The target is a bacterial 4Fe-4S ferredoxin, an iron-sulfur binding domain protein.

Target sequence: MKYWRIPLDTDQIQVSKGIVYILEERCKGCGFCIEFCPRDVLEMARHYNVKGYHPPRVKKPEDCVNCHYCETICPDFAIYSVEAPAEPKPSEL

Starting antibody Fv, numbered sequentially along each chain: VH: QVQLVQSGAEVKKPGASVKVSCKAFGYTSTKRVVHWVRQAPGQGLEWVGWILARLGGTNYAQKFQGRVTMTRDTSISTAYMELSRLRSDDTAVYYCARPNLGPPLTLIWGQGTMVTVSS VL: DIQMTQSPSSVSASVGDRVTIACRASESINNGLNWYQQRPGKAPQLLIYAASSLGSGVPSRFSGSGSGTDFTLTINSLQPEDFATYYCQQSKLTSLTFGGGTKLEIK

Modelled complex:
Amino acid sequence: MKYWRIPLDTDQIQVSKGIVYILEERCKGCGFCIEFCPRDVLEMARHYNVKGYHPPRVKKPEDCVNCHYCETICPDFAIYSVEAPAEPKPSEL
Amino acid sequence: QVQLVQSGAEVKKPGASVKVSCKAFGYTSTKRVVHWVRQAPGQGLEWVGWILARLGGTNYAQKFQGRVTMTRDTSISTAYMELSRLRSDDTAVYYCARPNLGPPLTLIWGQGTMVTVSS
Amino acid sequence: DIQMTQSPSSVSASVGDRVTIACRASESINNGLNWYQQRPGKAPQLLIYAASSLGSGVPSRFSGSGSGTDFTLTINSLQPEDFATYYCQQSKLTSLTFGGGTKLEIK
């Protein structure tokens, strides 16, 4: 029995997923990336970097949509995102 | 259930300043960007800038640099946009907008504030 | 900055017609394109996000397509309530840039 059907309205589902990388040594702790993130992916770390600032850390990696806002807003170029690898979904069979 | 409520309509003379407020209801957090967008009568939507509601960092469109100041009061969940040295072509509805919690990279909007600049 | 060019600036159509609105970005924005509907005297309302995804409660007669620089909003079987102005908006940058708008008038 076949259950495949791809209605047009289900194609609306996916914005890209992303992976956030943090170059802690560049960060001066402004917190802008944390506040601007539309998906609340980041939080202030408890630890200090080598410059004595609290850098960001990833708290909800699954919510990143690879929008690049964090890298755009960072004055120190200390954070960026890349597209996560795509995985086939069961409904695409 | 998030709602943005803006201050009432304003009538100003050229050269004056106006300060529009945008209060968030249904949010328990002051973290989030607030955008300001204006629309002159019969015209399109024009981005003015954004402010970080907690941290206060700002980014203004180049057209408004030097005339716009965005501030906030975190204790009452309110953002402000002040536009100085008003001209007749600043007559517009001014909207605040914040990130939507639902569809990613989309916004929820305030009801708008009409600012009229006339001699 | 990314410029958004929208066409046509206005269109007059009859109930039941198919209407197509184009939006072009000055550089690639991938699928970072939203469409808003604005009725007179009201704030903009989300219609389409991520180029092709319907906003909550949006009728299926609305569809969006495109990627990169060229995007299209299509309204199949135009209804009287679709009389409004339509705006595209890029979501790639932290700033907001809107197209100039397309006013849809019902004959």
């Amino acid at each position: 029995m076949k259950y495949w059907r791809i209605p047009l309205d289900t194609d609306q589902i996916q914005v890209s997923k992303g992976i956030v990388y943090i170059l802690e040594e560049r960060c001066k702790g402004c917190g802008f990336c944390i506040e601007f993130c539309p998906r609340d992916v980041l939080e202030m770390a408890r630890h200090y970097n080598v410059k004595g600032y609290h850098p960001p850390r990833v708290k909800k990696p699954e919510d990143c949509v690879n929008c690049h806002y964090c890298e755009t807003i960072c004055p120190d170029f200390a954070i960026y995102s890349v597209e996560a690898p795509a995985e086939p979904k069961p409904s695409e069979l | 259930q998030v709602q943005l409520v803006q201050s009432g309509a304003e009538v100003k003379k050229p050269g004056a300043s106006v300060k529009v407020s945008c209060k968030a209801f249904g949010y328990t957090s002051t973290k989030r960007v607030v955008h300001w967008v204006r629309q002159a009568p019969g015209q399109g939507l024009e981005w003015v800038g954004w402010i970080l509601a907690r941290l206060g960092g700002t980014n203004y469109a180049q057209k408004f640099q030097g005339r716009v100041t965005m501030t906030r009061d975190t204790s009452i969940s309110t953002a402000y946009m002040e536009l100085s040295r008003l001209r007749s072509d600043d007559t517009a509805v001014y909207y605040c907008a914040r990130p939507n919690l639902g569809p990613p990279l989309t916004l929820i909007w305030g009801q708008g504030t009409m600012v009229t600049v006339s001699s | 900055d990314i410029q958004m060019t929208q066409s046509p600036s206005s269109v007059s159509a009859s109930v039941g017609d198919r209407v197509t609105i184009a939006c072009r970005a000055s550089e690639s924005i991938n699928n970072g394109l939203n469409w808003y509907q604005q009725r007179p005297g009201k704030a903009p309302q989300l219609l389409i996000y991520a180029a092709s995804s319907l906003g909550s409660g949006v009728p299926s007669r609305f569809s969006g397509s495109g990627s990169g620089t060229d995007f299209t909003l299509t309204i199949n079987s135009l209804q009287p309530e679709d009389f409004a102005t339509y705006y595209c908006q890029q979501s790639k940058l932290t700033s907001l840039t809107f197209g100039g708008g397309t006013k849809l008038e019902i004959k």

All structures and binding outcomes here are predictions, with no measurements behind them.

What would you expect light-chain Ser53Arg and Ser91Glu together to do to binding, if anything? Probably weaken it greatly. In the starting design, Ser53 grazes target Ile13 and Ser91 makes a backbone hydrogen bond to target Tyr69. With two long, charged side chains in their place, the antibody cannot be placed reliably, and neither substitution can be blamed alone.

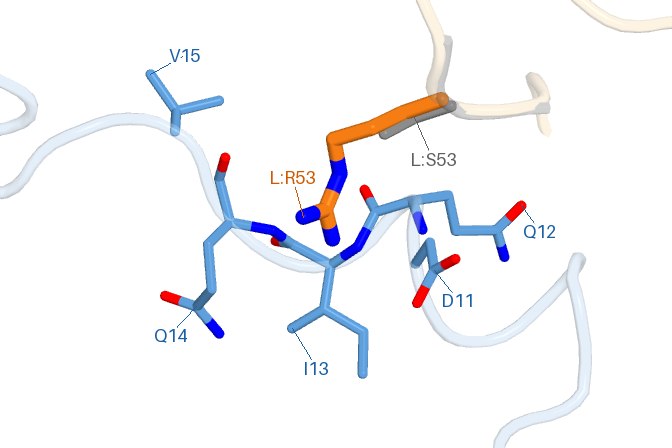
Light-chain Ser53Arg is overlaid on the earlier pose near target Ile13, with the old side chain gray, the new one orange and target residues blue. In every panel, a dashed line is a polar contact in that particular model; only those that persist from model to model count as bonds in the text.

Would the light-chain Lys92Thr design be expected to bind less well than the starting one? No, comparable binding is predicted. Lysine and threonine both only brush target Cys67 and Tyr69, so the charge here seems to matter little. The starting design stays.

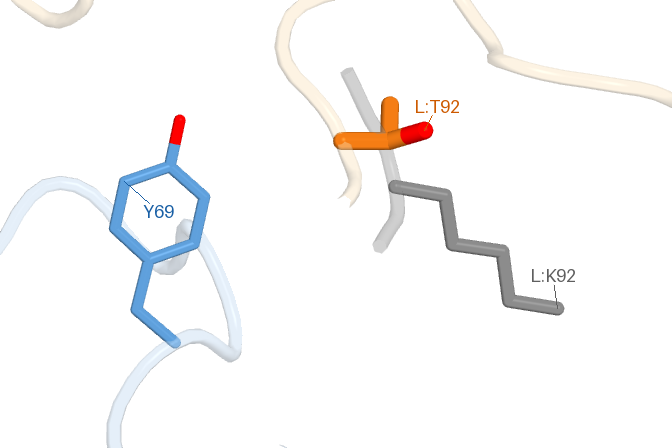
Light-chain Lys92Thr is shown with target Tyr69.

In which direction do heavy-chain Arg32Phe and Leu52Ile shift predicted affinity? Downward; affinity likely drops. Arg32 lightly touches target Glu35, Cys37 and Asp40, while Leu52 rests against target Phe32, Glu35 and Phe36. The new design has no dependable pose. Losing a positive charge near acidic residues could hurt, as could moving the branch in a closely fitted side chain.

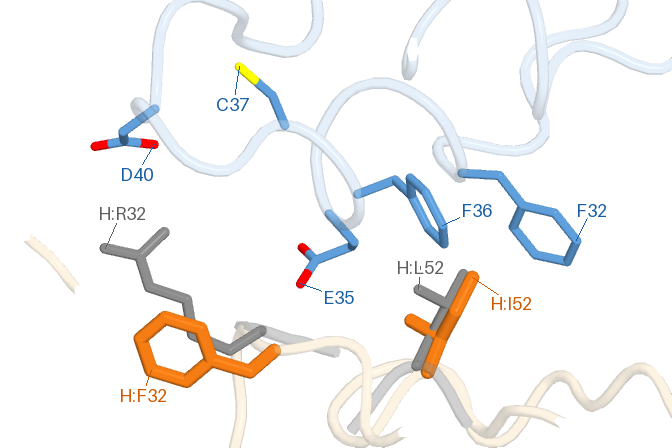
Heavy-chain Arg32Phe and Leu52Ile appear with target Phe32, Glu35, Phe36, Cys37 and Asp40.

What would you expect heavy-chain Leu52Ala to do to binding strength? Probably reduce it sharply. The new contacts are uncertain, but alanine is presumably too short to cover target Phe32 and Phe36, the helical aromatic residues that leucine reaches from CDR-H2.

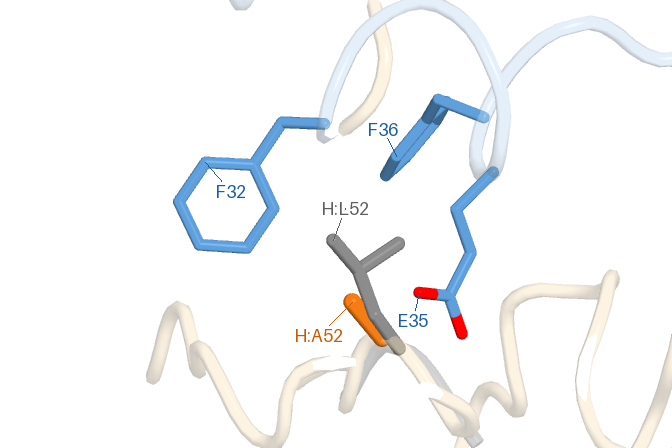
Heavy-chain Leu52Ala is drawn with target Phe32, Glu35 and Phe36.

Would the heavy-chain Trp50Leu design be expected to bind less well than the best design so far? Yes, much weaker binding is predicted. This CDR-H2 tryptophan lies against target Phe36 and Ile73, and no trustworthy pose emerges with leucine. Hydrophobicity alone apparently cannot replace the broad, flat ring.

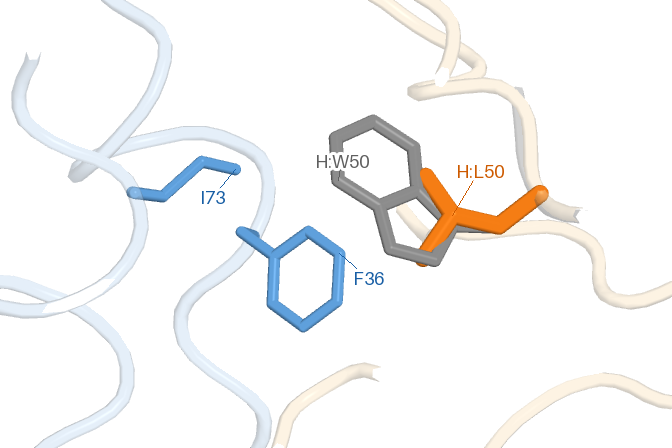
Heavy-chain Trp50Leu is overlaid on the earlier pose beside target Phe36 and Ile73.

Which way does light-chain Ser91Thr move predicted affinity? Upward; affinity likely rises. This CDR-L3 position keeps its backbone hydrogen bond to target Tyr69, and heavy-chain Arg32 gains a hydrogen bond to the backbone of target Pro38. Threonine retains the hydroxyl and adds a methyl group that may steady the loop, though the local contact does not explain the gain. Thr91 is carried forward.

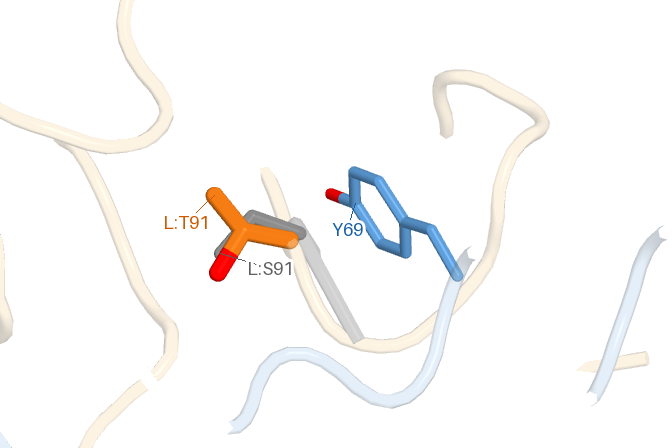
Light-chain Ser91Thr is shown with target Tyr69.

What would you expect heavy-chain Leu52Val to do to binding, if anything? Probably weaken it severely. The modelled complex becomes unreliable. Valine is shorter than leucine and branches closer to the backbone, so it may fail to reach target Phe32, Glu35 and Phe36.

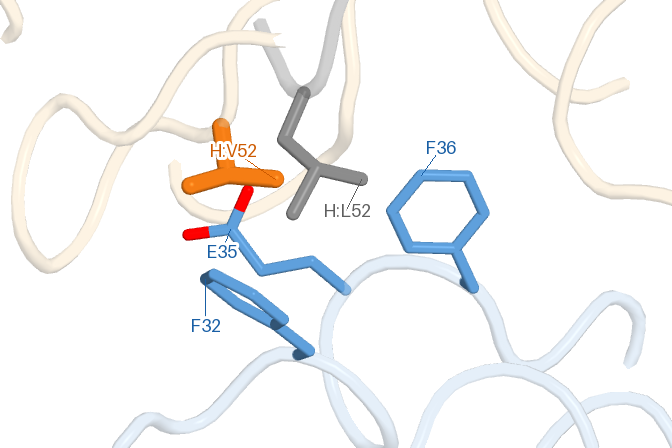
Heavy-chain Leu52Val appears with target Phe32, Glu35 and Phe36.

Would heavy-chain Trp50Ser be expected to leave binding weaker than in the best design so far? Yes, far weaker binding is predicted. Small, polar serine offers little to replace the ring's packing against target Phe36 and Ile73, and no convincing pose results. As with leucine here, lost aromatic surface is a plausible cause.

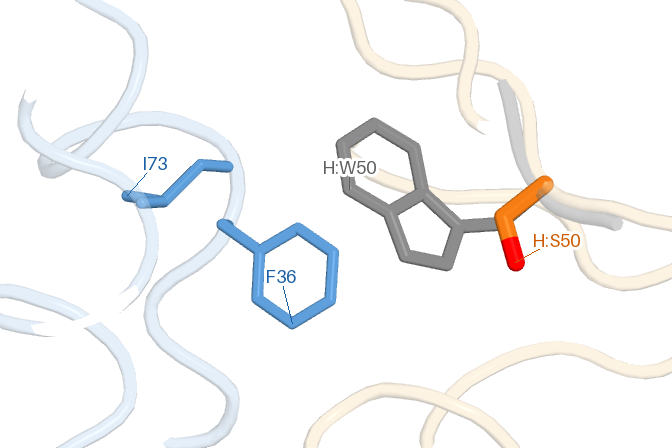
Heavy-chain Trp50Ser is overlaid on the earlier pose beside target Phe36 and Ile73.

In which direction do heavy-chain Lys31Arg and Val33Trp, both in CDR-H1, shift predicted affinity? Downward; affinity likely drops steeply. Lys31 sits near the like charge of target Lys59, whereas arginine, still positive, skims target Glu35. Val33 packs against target Phe36, and tryptophan extends that contact to Pro38 and Tyr69. These contacts do not explain the loss, although the bulky ring may strain the fit. Both substitutions are dropped.

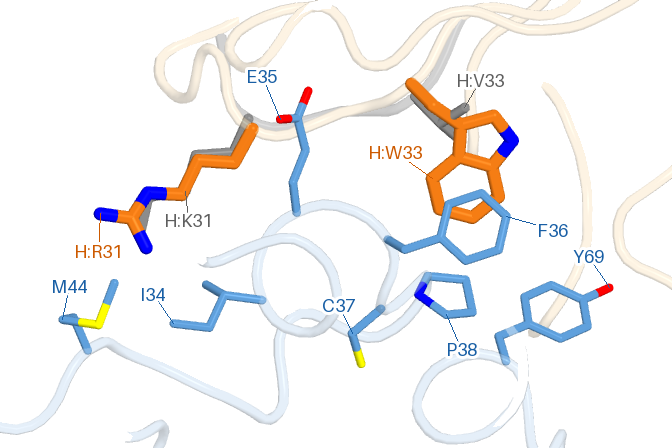
Heavy-chain Lys31Arg and Val33Trp are drawn with target residues including Glu35, Phe36, Pro38 and Tyr69.

What would you expect heavy-chain Leu55Asp with light-chain Ser53Arg to do to binding? Probably weaken it greatly. Leu55 covers target Gly31, Phe32 and Glu35 and makes a backbone hydrogen bond to that glutamate, while Ser53 just reaches target Ile13. The new arrangement is uncertain. Aspartate would remove hydrophobic surface and bring a negative charge toward Glu35, but the arginine may contribute too.

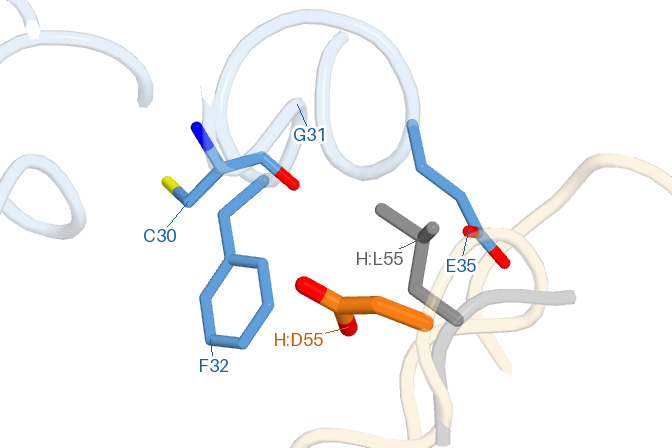
Heavy-chain Leu55Asp is overlaid on the earlier pose near target Cys30, Gly31, Phe32 and Glu35.

Would the heavy-chain Leu52Tyr design be expected to bind less well than the best design so far? Yes, much weaker binding is predicted. Leucine's contacts with target Phe32, Glu35 and Phe36 give way to an unresolved fit. Since smaller side chains also fare poorly, this site seems to select for leucine's particular shape.

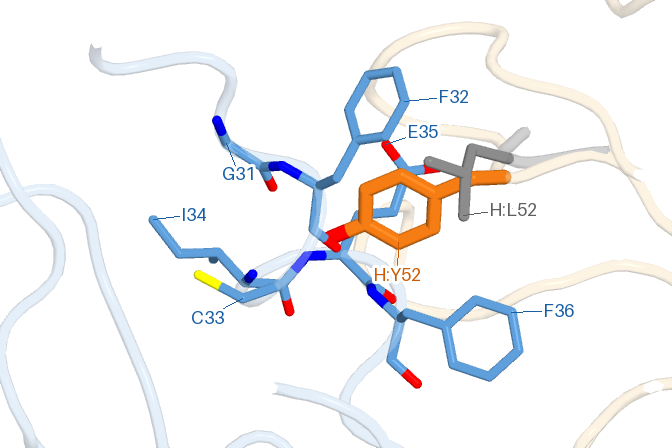
Heavy-chain Leu52Tyr is overlaid on the earlier pose along target Gly31 through Phe36.

Which way do heavy-chain Val33Phe and light-chain Thr94Ser move predicted affinity? Downward; affinity likely falls a long way. Both original residues contact target Phe36, and Thr94 also meets target Tyr69 and Thr72. The new design cannot be positioned with confidence. Phenylalanine may crowd this patch, or serine's missing methyl may leave a gap, and the two effects cannot be separated.

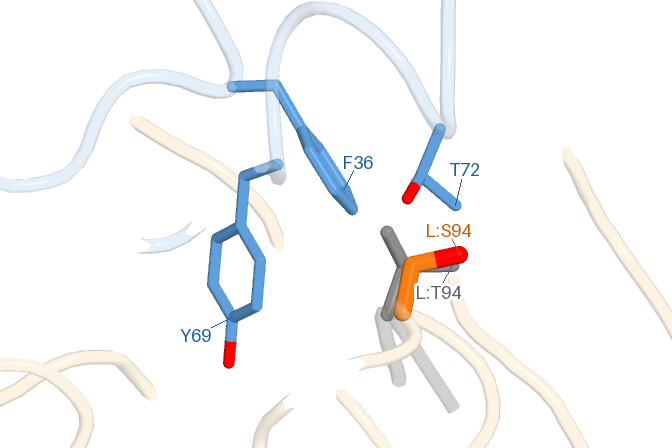
Light-chain Thr94Ser is shown with target Phe36, Tyr69 and Thr72.

What would you expect light-chain Tyr49Asp and Ser53Ala to do to binding strength? Probably lower it. The framework residue Tyr49 leans on target Ile13, whereas aspartate makes no lasting contact. Alanine grazes Ile13 much as serine does. Elsewhere, heavy-chain Arg32 loses its hydrogen bond to target Pro38, heavy-chain Leu105 its packing with target Cys67, and light-chain Thr94 its packing with target Tyr69. Removing the ring from a hydrophobic neighbor seems the likelier cause, though it is not tested alone.

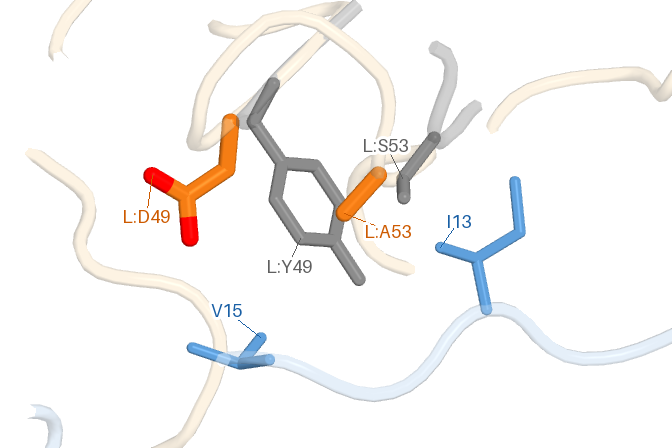
Light-chain Tyr49Asp and Ser53Ala appear with target Ile13 and Val15.

Would the heavy-chain Lys31Ser design be expected to bind less well than the best design so far? No; better binding is predicted. Serine removes the positive charge near target Lys59 and hydrogen-bonds to the backbone of target Glu35. Heavy-chain Arg32 trades its bond to target Pro38 for packing and a backbone-to-backbone hydrogen bond with Glu35, and heavy-chain Leu101 now packs against target Arg39. Less repulsion and less bulk plausibly let CDR-H1 settle closer. Ser31 is kept.

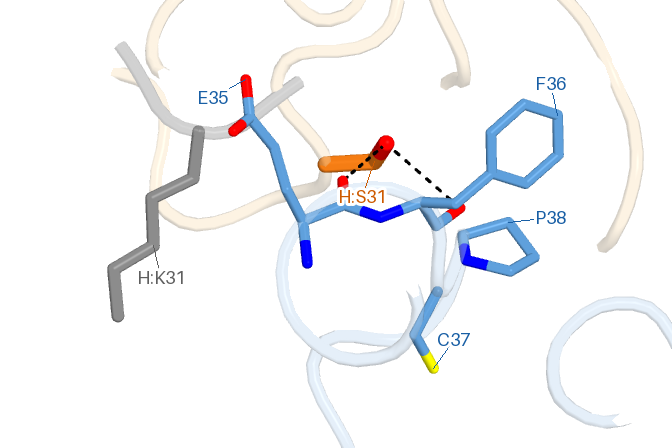
Heavy-chain Lys31Ser is shown near target Glu35 through Pro38, with the old binder overlaid on the new pose.

In which direction do heavy-chain Leu101Pro and light-chain Thr94Leu shift predicted affinity? Upward; affinity likely rises. Leu94 keeps threonine's contacts with target Phe36, Tyr69 and Thr72 and also reaches Ile73. In CDR-H3, Pro101 only brushes target Arg39, giving up leucine's packing and backbone hydrogen bond, and heavy-chain Ala53 loses its backbone bond to target Glu35. Fuller hydrophobic coverage or a stiffer loop may outweigh these losses. Both substitutions are carried forward, with neither credited alone.

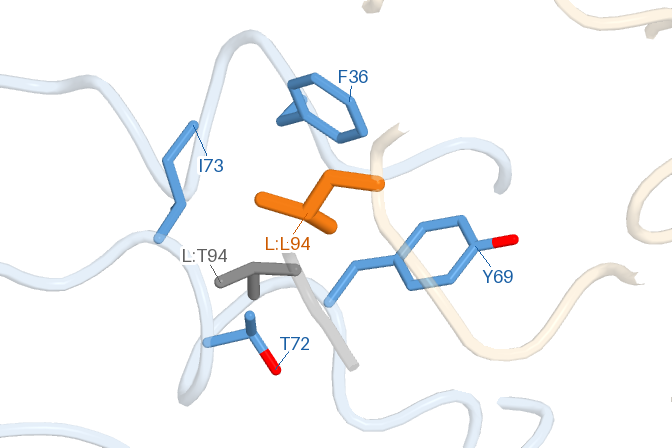
Light-chain Thr94Leu is drawn with target Phe36, Tyr69, Thr72 and Ile73.

What would you expect heavy-chain Arg54Trp to do to binding, if anything? Probably nothing. Arginine's salt bridge with target Glu35 gives way to a backbone hydrogen bond, and heavy-chain Ala53 regains its own backbone bond to that residue. The exchange appears to be about even, and Arg54 stays.

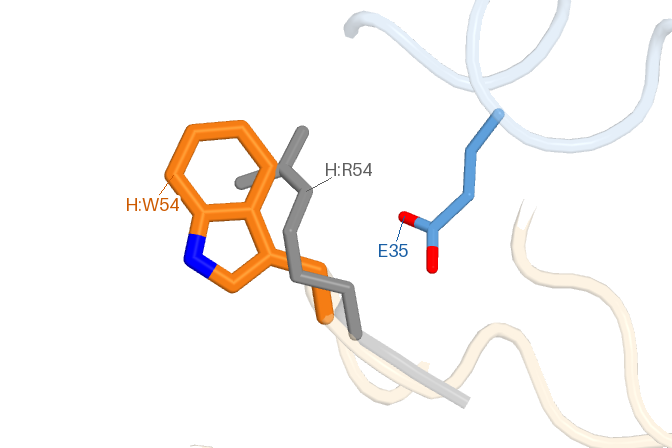
Heavy-chain Arg54Trp is shown with target Glu35.

The best design overall combines heavy-chain Lys31Ser and Leu101Pro with light-chain Ser91Thr and Thr94Leu. It is predicted to bind far better than the starting design, and its interface is modelled with confidence.

Final sequence: VH: QVQLVQSGAEVKKPGASVKVSCKAFGYTSTSRVVHWVRQAPGQGLEWVGWILARLGGTNYAQKFQGRVTMTRDTSISTAYMELSRLRSDDTAVYYCARPNPGPPLTLIWGQGTMVTVSS VL: DIQMTQSPSSVSASVGDRVTIACRASESINNGLNWYQQRPGKAPQLLIYAASSLGSGVPSRFSGSGSGTDFTLTINSLQPEDFATYYCQQTKLLSLTFGGGTKLEIK

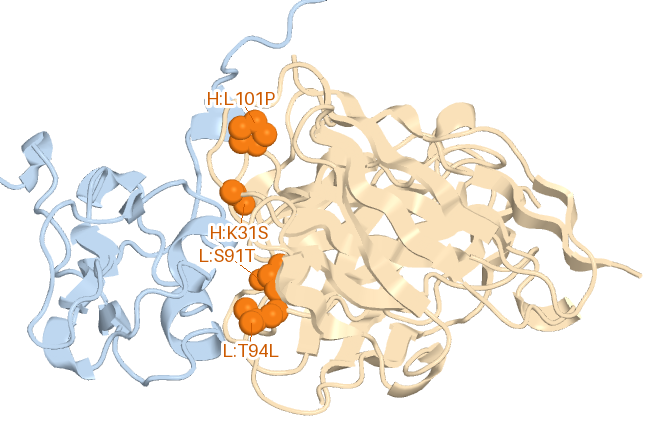
The final complex shows the target in pale blue and the binder in pale orange, with side chains that differ from the start as orange spheres.

The predictions favor a closely fitted hydrophobic surface over the target's helical Phe32, Phe36, Tyr69 and Ile73. The heavy chain supplies a broad aromatic ring at Trp50, leucines at 52 and 55, and compact Val33, while light-chain Leu94 spans both helices. Heavy-chain Pro99, Pro104 and Leu105 extend the packing over target Val15, Pro38, Arg39, Val65 and Cys67, although no substitution tests them.

Around this core, the predictions favor small, neutral, polar residues at heavy-chain 31 and light-chain 91, where serine and threonine hydrogen-bond to target Glu35 and Tyr69 respectively. Light-chain 92 and heavy-chain 54 each tolerate the one replacement tried. The predictions argue most clearly against shrinking heavy-chain Trp50 or reshaping Leu52. On the less certain evidence of paired substitutions, they also discourage large aromatics at heavy-chain 33, an acid at heavy-chain 55, and new charges at light-chain 49, 53 and 91.